The surface this binder covers is built from helices of FliS, a flagellar secretion chaperone from Pseudomonadota. It combines nonpolar side chains with positively charged lysines and arginines, and the binder is a largely helical chain of 65 residues. All structures and binding effects here are computed predictions, so experiments might tell a different story.

Target sequence: MALKGINAYKKGNLKQDVASADPHKITLMLMQGALDRMAYGKGCIERRDFEGKSDHLSRVSAILMNLRDTLDLDIGSEVSQNLFNLYDYMIQRVTDANIQNDLNIMDEVINLLLPIKTAWASIPEDAKQQAYEAQRQKRTAVV

Starting binder: QKRPIKKVLKKLKEAKEEFLEAAREYYRKQLKRRKIFAFRILTDDDDDDDDDVEELIEEIEKEEQ

Here is the predicted structure of the unmutated complex.
């Protein structure tokens, strides 16, 4: 009830942050969102709010599916394939945690996702700029 | 099993350029769709009208200009 004004304010900030985000930032926001929802889901289990837990974990599954499905497997890198398989595993484990209300499985998923987010966040800014510049030249070089 | 995470993390450190290339290719085709998805999935569970999504789309198009 008292949160409606705060929710509108948060939604406005999120809209602006999303609109201006580059592809790297969008992925970071999704990873953090999944981790946040895992933490909320654990709290729901501890207080026996199983409906709230299911909602949070369903959103975690949707985020992980998006992360998996937006990998560019056409590049064919071993890293992309391994990461695809790891997101698949996490999706299955989130489903298991949701069915079993198992905090240990939720911790397993957190311990898998957090290092991936940390590694993604650590990509240096100069490497990001080089990749964006190469993509622009790749478009023009088709001529 | 439990070994896949260590293998992935080791390869992430060694293949940062491959991650940047994946992000670059992703940018070209998926960015607008991902922004809409991110907005919807990260918003709290309140029912938002299509007006919020339309405002987001206008803001995305403004950023593309």
């Amino acid at each position: 009830m008292a949160l409606k004004g705060i929710n509108a304010y948060k939604k406005g900030n999120l809209k602006q942050d999303v609109a201006s985000a580059d592809p790297h930032k969008i992925t970071l926001m999704l990873m953090q969102g999944a981790l946040d929802r895992m933490a909320y889901g654990k709290g729901c289990i501890e207080r026996r709010d199983f409906e709230g837990k299911s909602d949070h974990l369903s959103r975690v599954s949707a985020i992980l599916m998006n992360l998996r499905d937006t990998l560019d497997l056409d590049i064919g890198s071993e890293v992309s394939q391994n990461l695809f398989n790891l997101y698949d595993y996490m999706i299955q484990r989130v489903t298991d945690a949701n069915i079993q209300n198992d905090l240990n499985i939720m911790d397993e998923v957190i311990n898998l996702l957090l290092p991936i987010k940390t590694a993604w966040a650590s990509i240096p800014e100069d490497a990001k700029q080089q990749a964006y510049e190469a993509q622009r030249q790749k478009r023009t070089a088709v001529v | 099993q439990k070994r896949p995470i260590k293998k992935v993390l080791k390869k992430l450190k060694e293949a940062k350029e491959e991650f940047l290339e994946a992000a670059r290719e992703y940018y070209r085709k998926q960015l607008k769709r991902r922004k809409i998805f991110a907005f919807r999935i990260l918003t709290d569970d309140d029912d938002d009208d299509d007006d919020d999504v339309e405002e987001l789309i206008e803001e995305i198009e403004k950023e593309e200009q």

At the outset, the binder's third helix lies across target residues including Leu14, Ile26, Leu30 and Ile63, while its fourth helix meets target Lys11, Lys15 and Ala19. Every edit is in the binder. Each mutant is compared with the parent sequence, the best design so far, and its edits are kept only if predicted affinity rises.

What does Phe37Asn do to binding?

Prediction: Affinity is lower. In the parent sequence, the ring rests against target Leu30, Ile63 and Asn66. The mutant cannot be placed reliably, so its contacts are unknown, but a small, polar asparagine probably covers this largely nonpolar patch poorly.

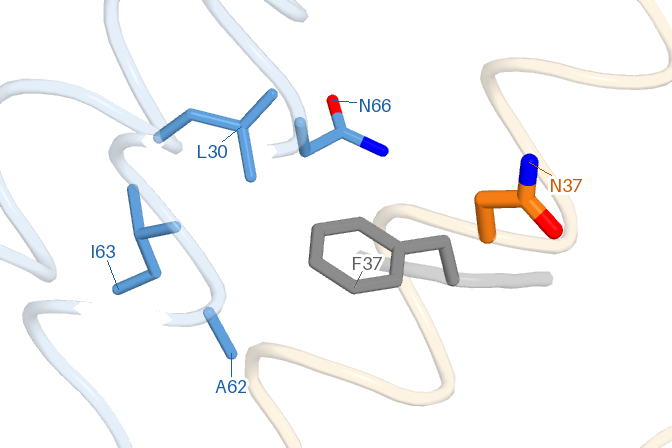
Phe37Asn, with the old side chain in gray, the new one in orange, and target Leu30, Ala62, Ile63 and Asn66 in blue. Each close-up shows one of several predicted models, with close polar atoms joined by dashes; the description keeps to bonds found in a majority of the models.

How does Phe37Ile/Glu55Asp fare?

Prediction: This mutant has lower predicted affinity. Isoleucine replaces the flat ring with a branched chain, and aspartate shortens the side chain that forms a salt bridge with target Lys15. No dependable binding arrangement emerges, and either edit could be responsible.

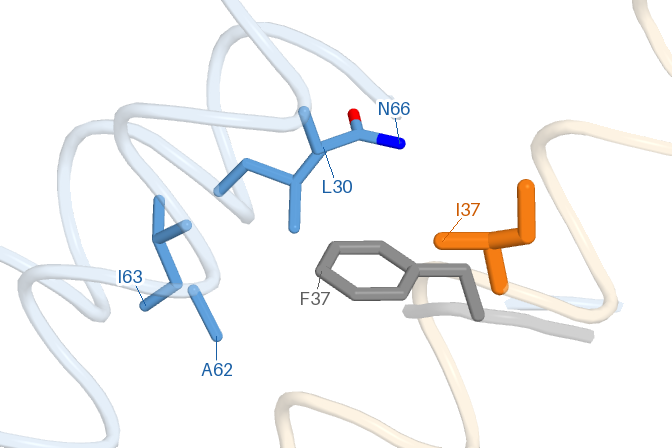
Phe37Ile beside target Leu30, Ala62, Ile63 and Asn66.

What follows from Leu42Gln?

Prediction: Modelled affinity is lower. Binder Leu42 nestles against target Leu14 and Met29. The mutant's placement is uncertain, but a polar amide is likely a poor partner for those greasy side chains.

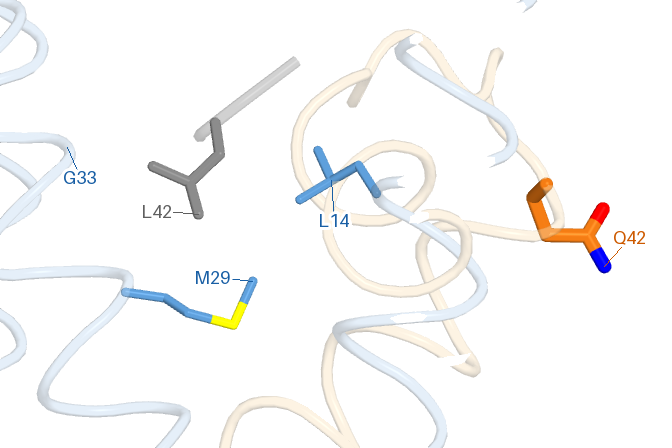
Leu42Gln, overlaid on the parent's pose, with target Leu14, Met29 and Gly33.

What happens with Phe19Leu/Phe39Gln?

Prediction: The pair lowers predicted affinity. Binder Phe19 has no consistent target partner here, whereas Phe39 lies against target Lys11, Leu14 and Lys15. Lysine's hydrocarbon stem can support a ring, so losing Phe39 is the likelier cause, though the edits are not separated and the mutant's geometry is unresolved.

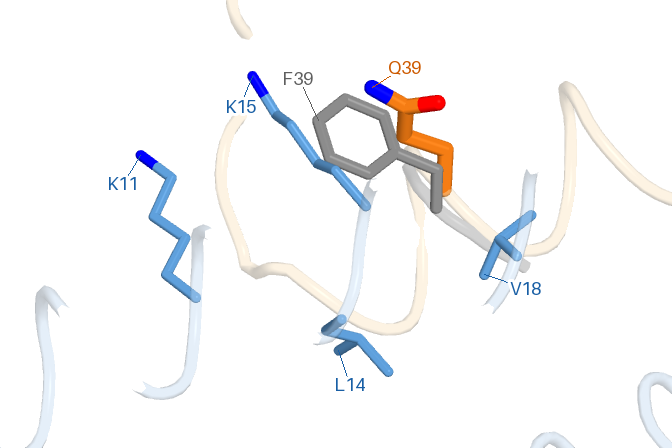
Phe39Gln with target Lys11, Leu14, Lys15 and Val18.

How does Glu21Ile/Glu63Gln compare?

Prediction: Affinity is higher, and both edits enter the parent sequence. Binder Ile21 grazes target Ala131, where glutamate had no lasting contact, and Gln63 keeps target Ser20 but leaves Ala19. The binder also shifts, bringing its Gln1, Ile5 and Leu9 against target Tyr89, Leu86 and Ile116, respectively. This added packing may explain the gain, which cannot be assigned to either edit alone.

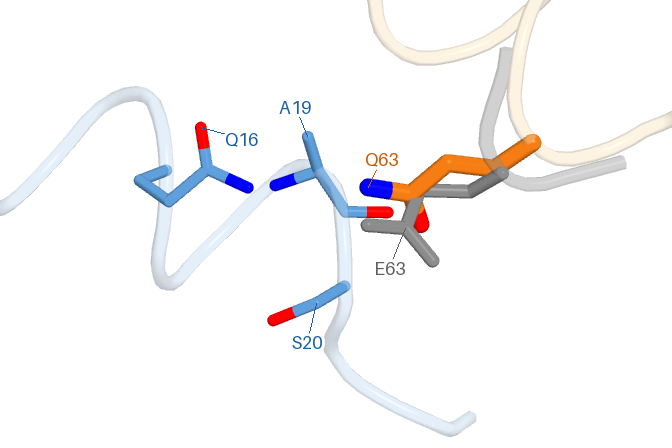
Glu63Gln near target Gln16, Ala19 and Ser20.

What is the effect of Phe37Leu/Glu59Lys?

Prediction: Computed affinity is far lower. In the parent sequence, Phe37 covers target Leu30, Ala62, Ile63 and Asn66, and Glu59 touches target Ala19. The mutant has no trustworthy pose. Leucine may fill the ring's space poorly, and the charge reversal may also cost something.

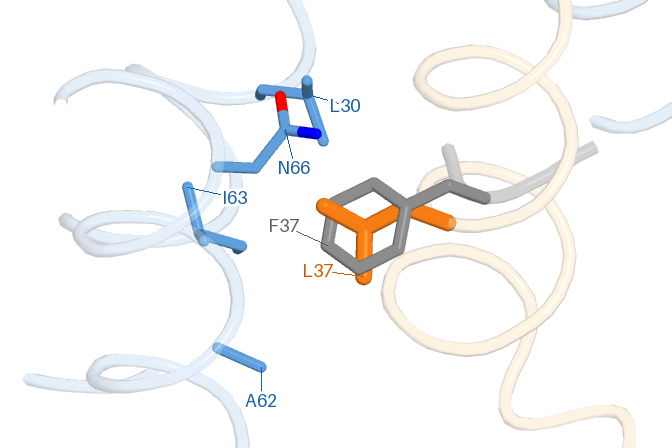
Phe37Leu with target Leu30, Ala62, Ile63 and Asn66.

What does Lys16Pro/Glu17Lys do?

Prediction: The mutant shows higher predicted affinity and becomes the parent sequence. Neither old residue held a steady contact with the target. Now Pro16 meets target Ile123 and Ala127, and Lys17 meets target Gln130 and Ala131. Elsewhere, binder Pro4 reaches target Leu86, binder Leu20 reaches target His24, and the backbones of binder Ala22 and target Asp72 form a hydrogen bond, while binder Arg40 loses its backbone bond to target Arg59. Proline often disrupts helices but is tolerated near their beginnings, and here it may help position the second helix. The individual contributions remain unknown.

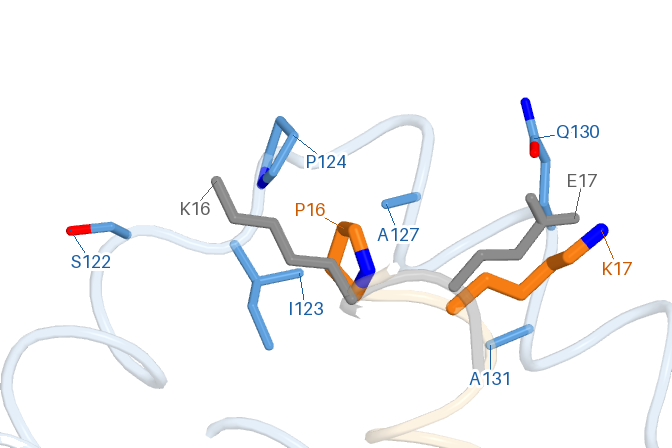
Lys16Pro/Glu17Lys with target residues including Ile123, Ala127, Gln130 and Ala131.

How does binding respond to Arg24Gln?

Prediction: Affinity is about the same, so Arg24 stays. The arginine lies along target Thr70, Leu71 and Asp72, forming a salt bridge with the last. Glutamine instead touches target Pro23 and Trp120 and makes hydrogen bonds involving Pro23, Thr27 and Gln135. Binder Glu25 gives up its packing against target Pro23 and Trp120, as does binder Asp52 against target Lys11, so gains and losses may cancel.

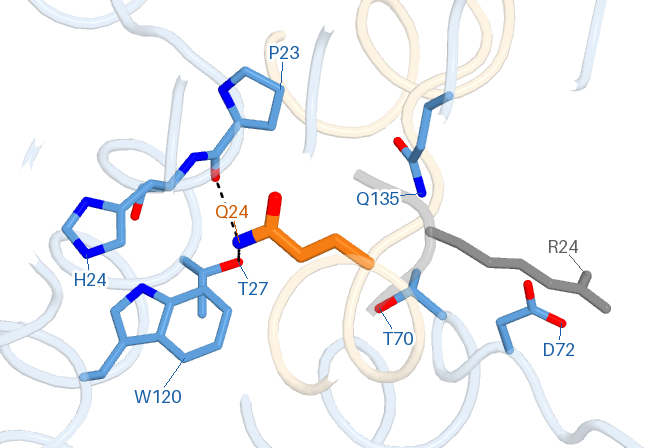
Arg24Gln among target Pro23, Thr27, Thr70, Asp72, Trp120 and Gln135.

What comes of Phe19Val?

Prediction: Modelled affinity is far higher, and Val19 is carried forward. In the parent sequence, Phe19 now contacts target Val79, Leu83 and Trp120, of which valine retains only Val79. Binder Ala22 gains target Ser80, while binder Tyr27 leaves target Arg139. These contacts do not explain so large a gain, although a smaller side chain might let the helix settle more comfortably.

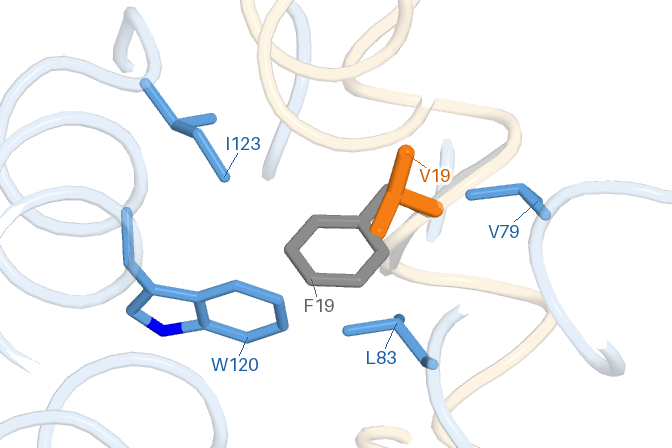
Phe19Val beside target Val79, Leu83, Trp120 and Ile123.

How does Ala22Glu/Glu25Lys fare?

Prediction: Together the edits give lower predicted affinity. Glu22 keeps the backbone bond to target Asp72 but trades Ser80 for contact with Ile75 and a hydrogen bond to Ser77. Binder Glu25 touched target Pro23 and Trp120 and bonded to Thr27, whereas Lys25 turns to target Asp72. Binder Arg24 loses its salt bridge there, suggesting competition between the positive side chains.

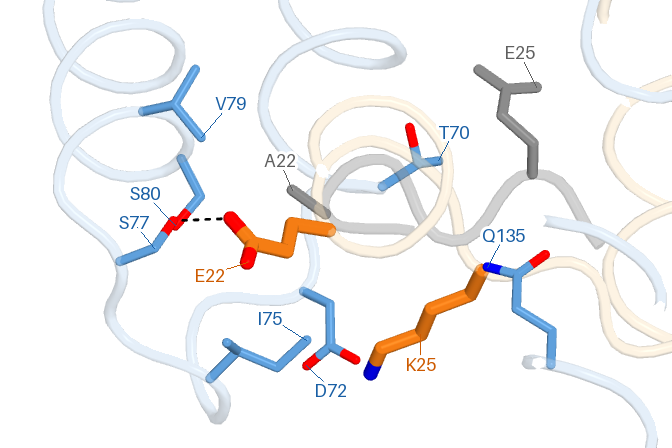
Ala22Glu/Glu25Lys with target residues including Asp72, Ile75, Ser77 and Ser80.

What does Ala22Glu do alone?

Prediction: Affinity is lower. Glutamate preserves alanine's contacts with target Asp72 and Ser80, adding Ile75 and a hydrogen bond to Ser77. Farther off, binder Ile21 gains target Ala134 and binder Leu12 loses target Ile123. The local contacts offer no clear explanation, though fitting a larger, charged group here may cost more than they repay.

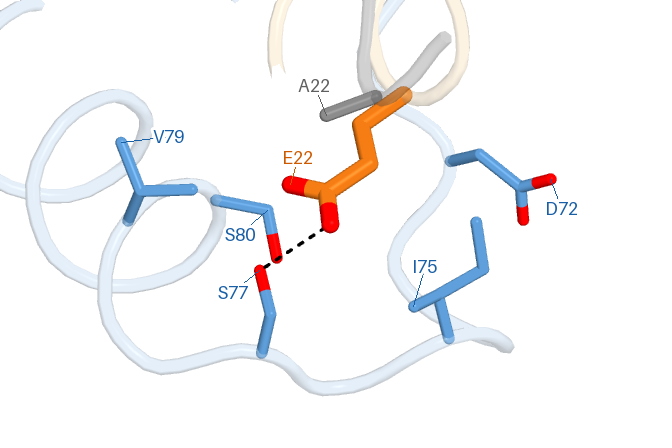
Ala22Glu beside target Asp72, Ile75, Ser77, Val79 and Ser80.

What happens with Tyr27Glu?

Prediction: Computed affinity is essentially unchanged, and the edit is not kept. Tyrosine only brushes target Gln135, and glutamate finds no regular partner. Binder Ile21 loses its backbone hydrogen bond to target Gln135, but position 27 itself appears peripheral.

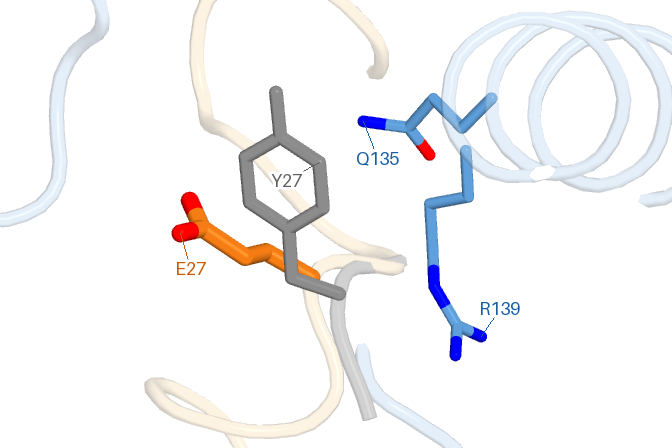
Tyr27Glu near target Gln135 and Arg139.

How does Leu9Val/Ala22Glu compare?

Prediction: It has lower predicted affinity than the parent sequence. Shortening Leu9 keeps target Pro115 but exchanges Ile116 for Ala119, and binder Val8 moves from target Leu86 to Val79. Glu22 touches target Ile75 and bonds to Ser77 and Ser80, losing the backbone bond to Asp72. Since Ala22Glu is unfavorable alone, the role of Leu9Val is unclear.

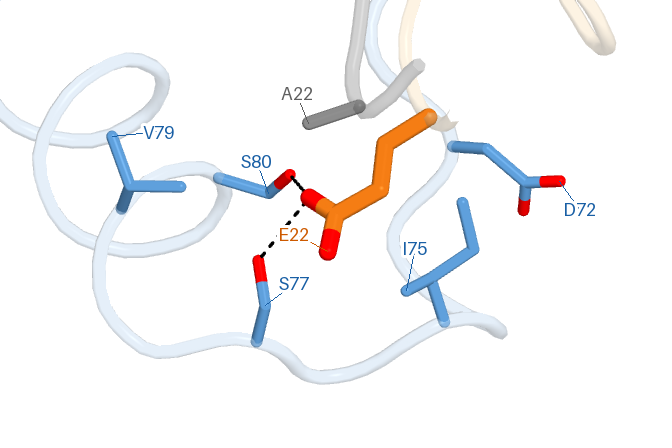
Ala22Glu with target Asp72, Ile75, Ser77, Val79 and Ser80.

What is the effect of Ala22Glu/Arg34Gln?

Prediction: Affinity comes out lower. Glu22 again exchanges target Ser80 for Ile75 and Ser77. Binder Arg34 lay against target Ile26 and Thr70 and hydrogen-bonded to Thr27 and Asn66, but the shorter glutamine retains only the Asn66 bond. That loss plausibly matters, though it cannot be separated from Ala22Glu.

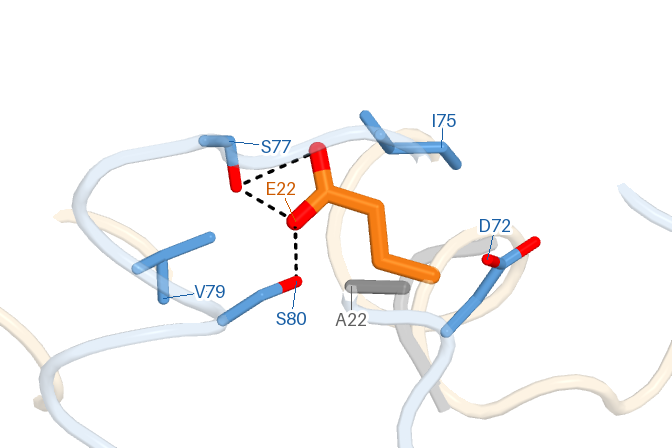
Ala22Glu near target Asp72, Ile75, Ser77, Val79 and Ser80.

What follows from Leu12Arg/Phe39His?

Prediction: This mutant's modelled affinity is far lower. Leu12 sat against target Ala119, Trp120 and Ile123, while arginine holds no stable contact. His39 keeps target Leu14 and Lys15 but loses Lys11. The binder shifts, its Gln1 leaving target Tyr89 and its Pro4 leaving target Asn82 and Leu86. A charge facing a nonpolar patch is a likely cause, although histidine may contribute.

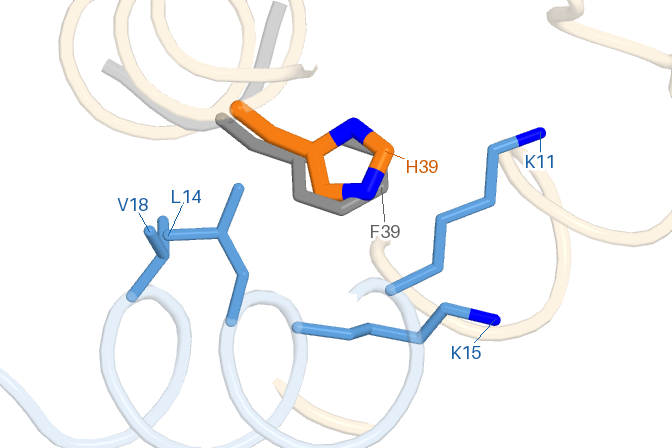
Phe39His with target Lys11, Leu14, Lys15 and Val18.

What does Phe37Ile do alone?

Prediction: The edit lowers predicted affinity. Where the ring spanned target Leu30, Ala62, Ile63 and Asn66, isoleucine only skims Asn66, although binder Leu42 picks up target Leu30. Being nonpolar seems insufficient here, and the ring's reach and shape probably matter.

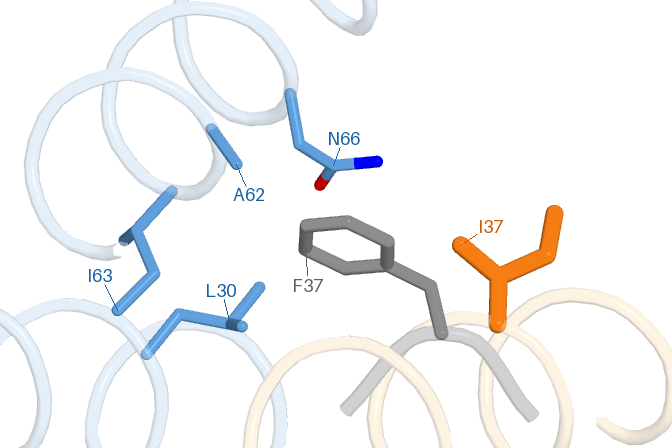
Phe37Ile among target Leu30, Ala62, Ile63 and Asn66.

The best design overall carries Lys16Pro/Glu17Lys/Phe19Val/Glu21Ile/Glu63Gln. Its predicted affinity is far higher than that of the starting binder, and its interface is modelled with confidence.

Final binder: QKRPIKKVLKKLKEAPKEVLIAAREYYRKQLKRRKIFAFRILTDDDDDDDDDVEELIEEIEKQEQ

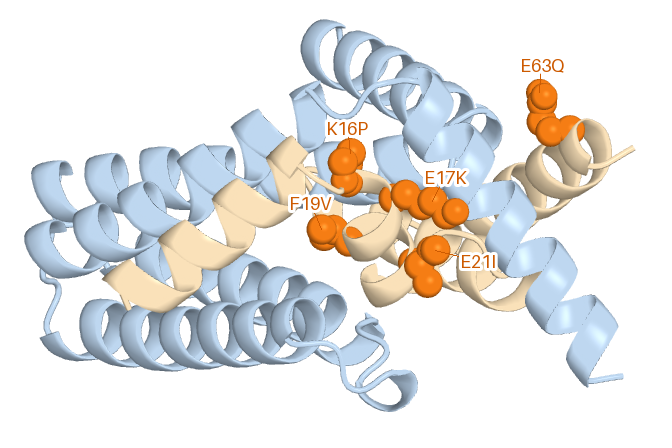
The final complex, with the target in pale blue, the binder in pale orange and side chains that differ from the start as orange spheres.

The predictions favor a binder whose third helix presents an aromatic ring at position 37 to target Leu30 and Ile63, and a nonpolar side chain such as Leu42 to target Leu14 and Met29. Binder Phe39, the long, hydrogen-bonding Arg34, and Leu12 against target Trp120 also look worth keeping, though their evidence comes from paired edits. Acidic binder residues 52 and 55 complement target Lys11 and Lys15.

In the binder's second helix, the predictions favor compact valine over phenylalanine at 19 and alanine over glutamate at 22, along with Pro16 and Lys17 as a pair. Ile21 is favored in combination with Gln63, while positions 24 and 27 tolerate the replacements tried. The edits to avoid, as modelled, are those that remove the ring at 37, place glutamate at 22, or put polar or charged groups against the target's nonpolar patches.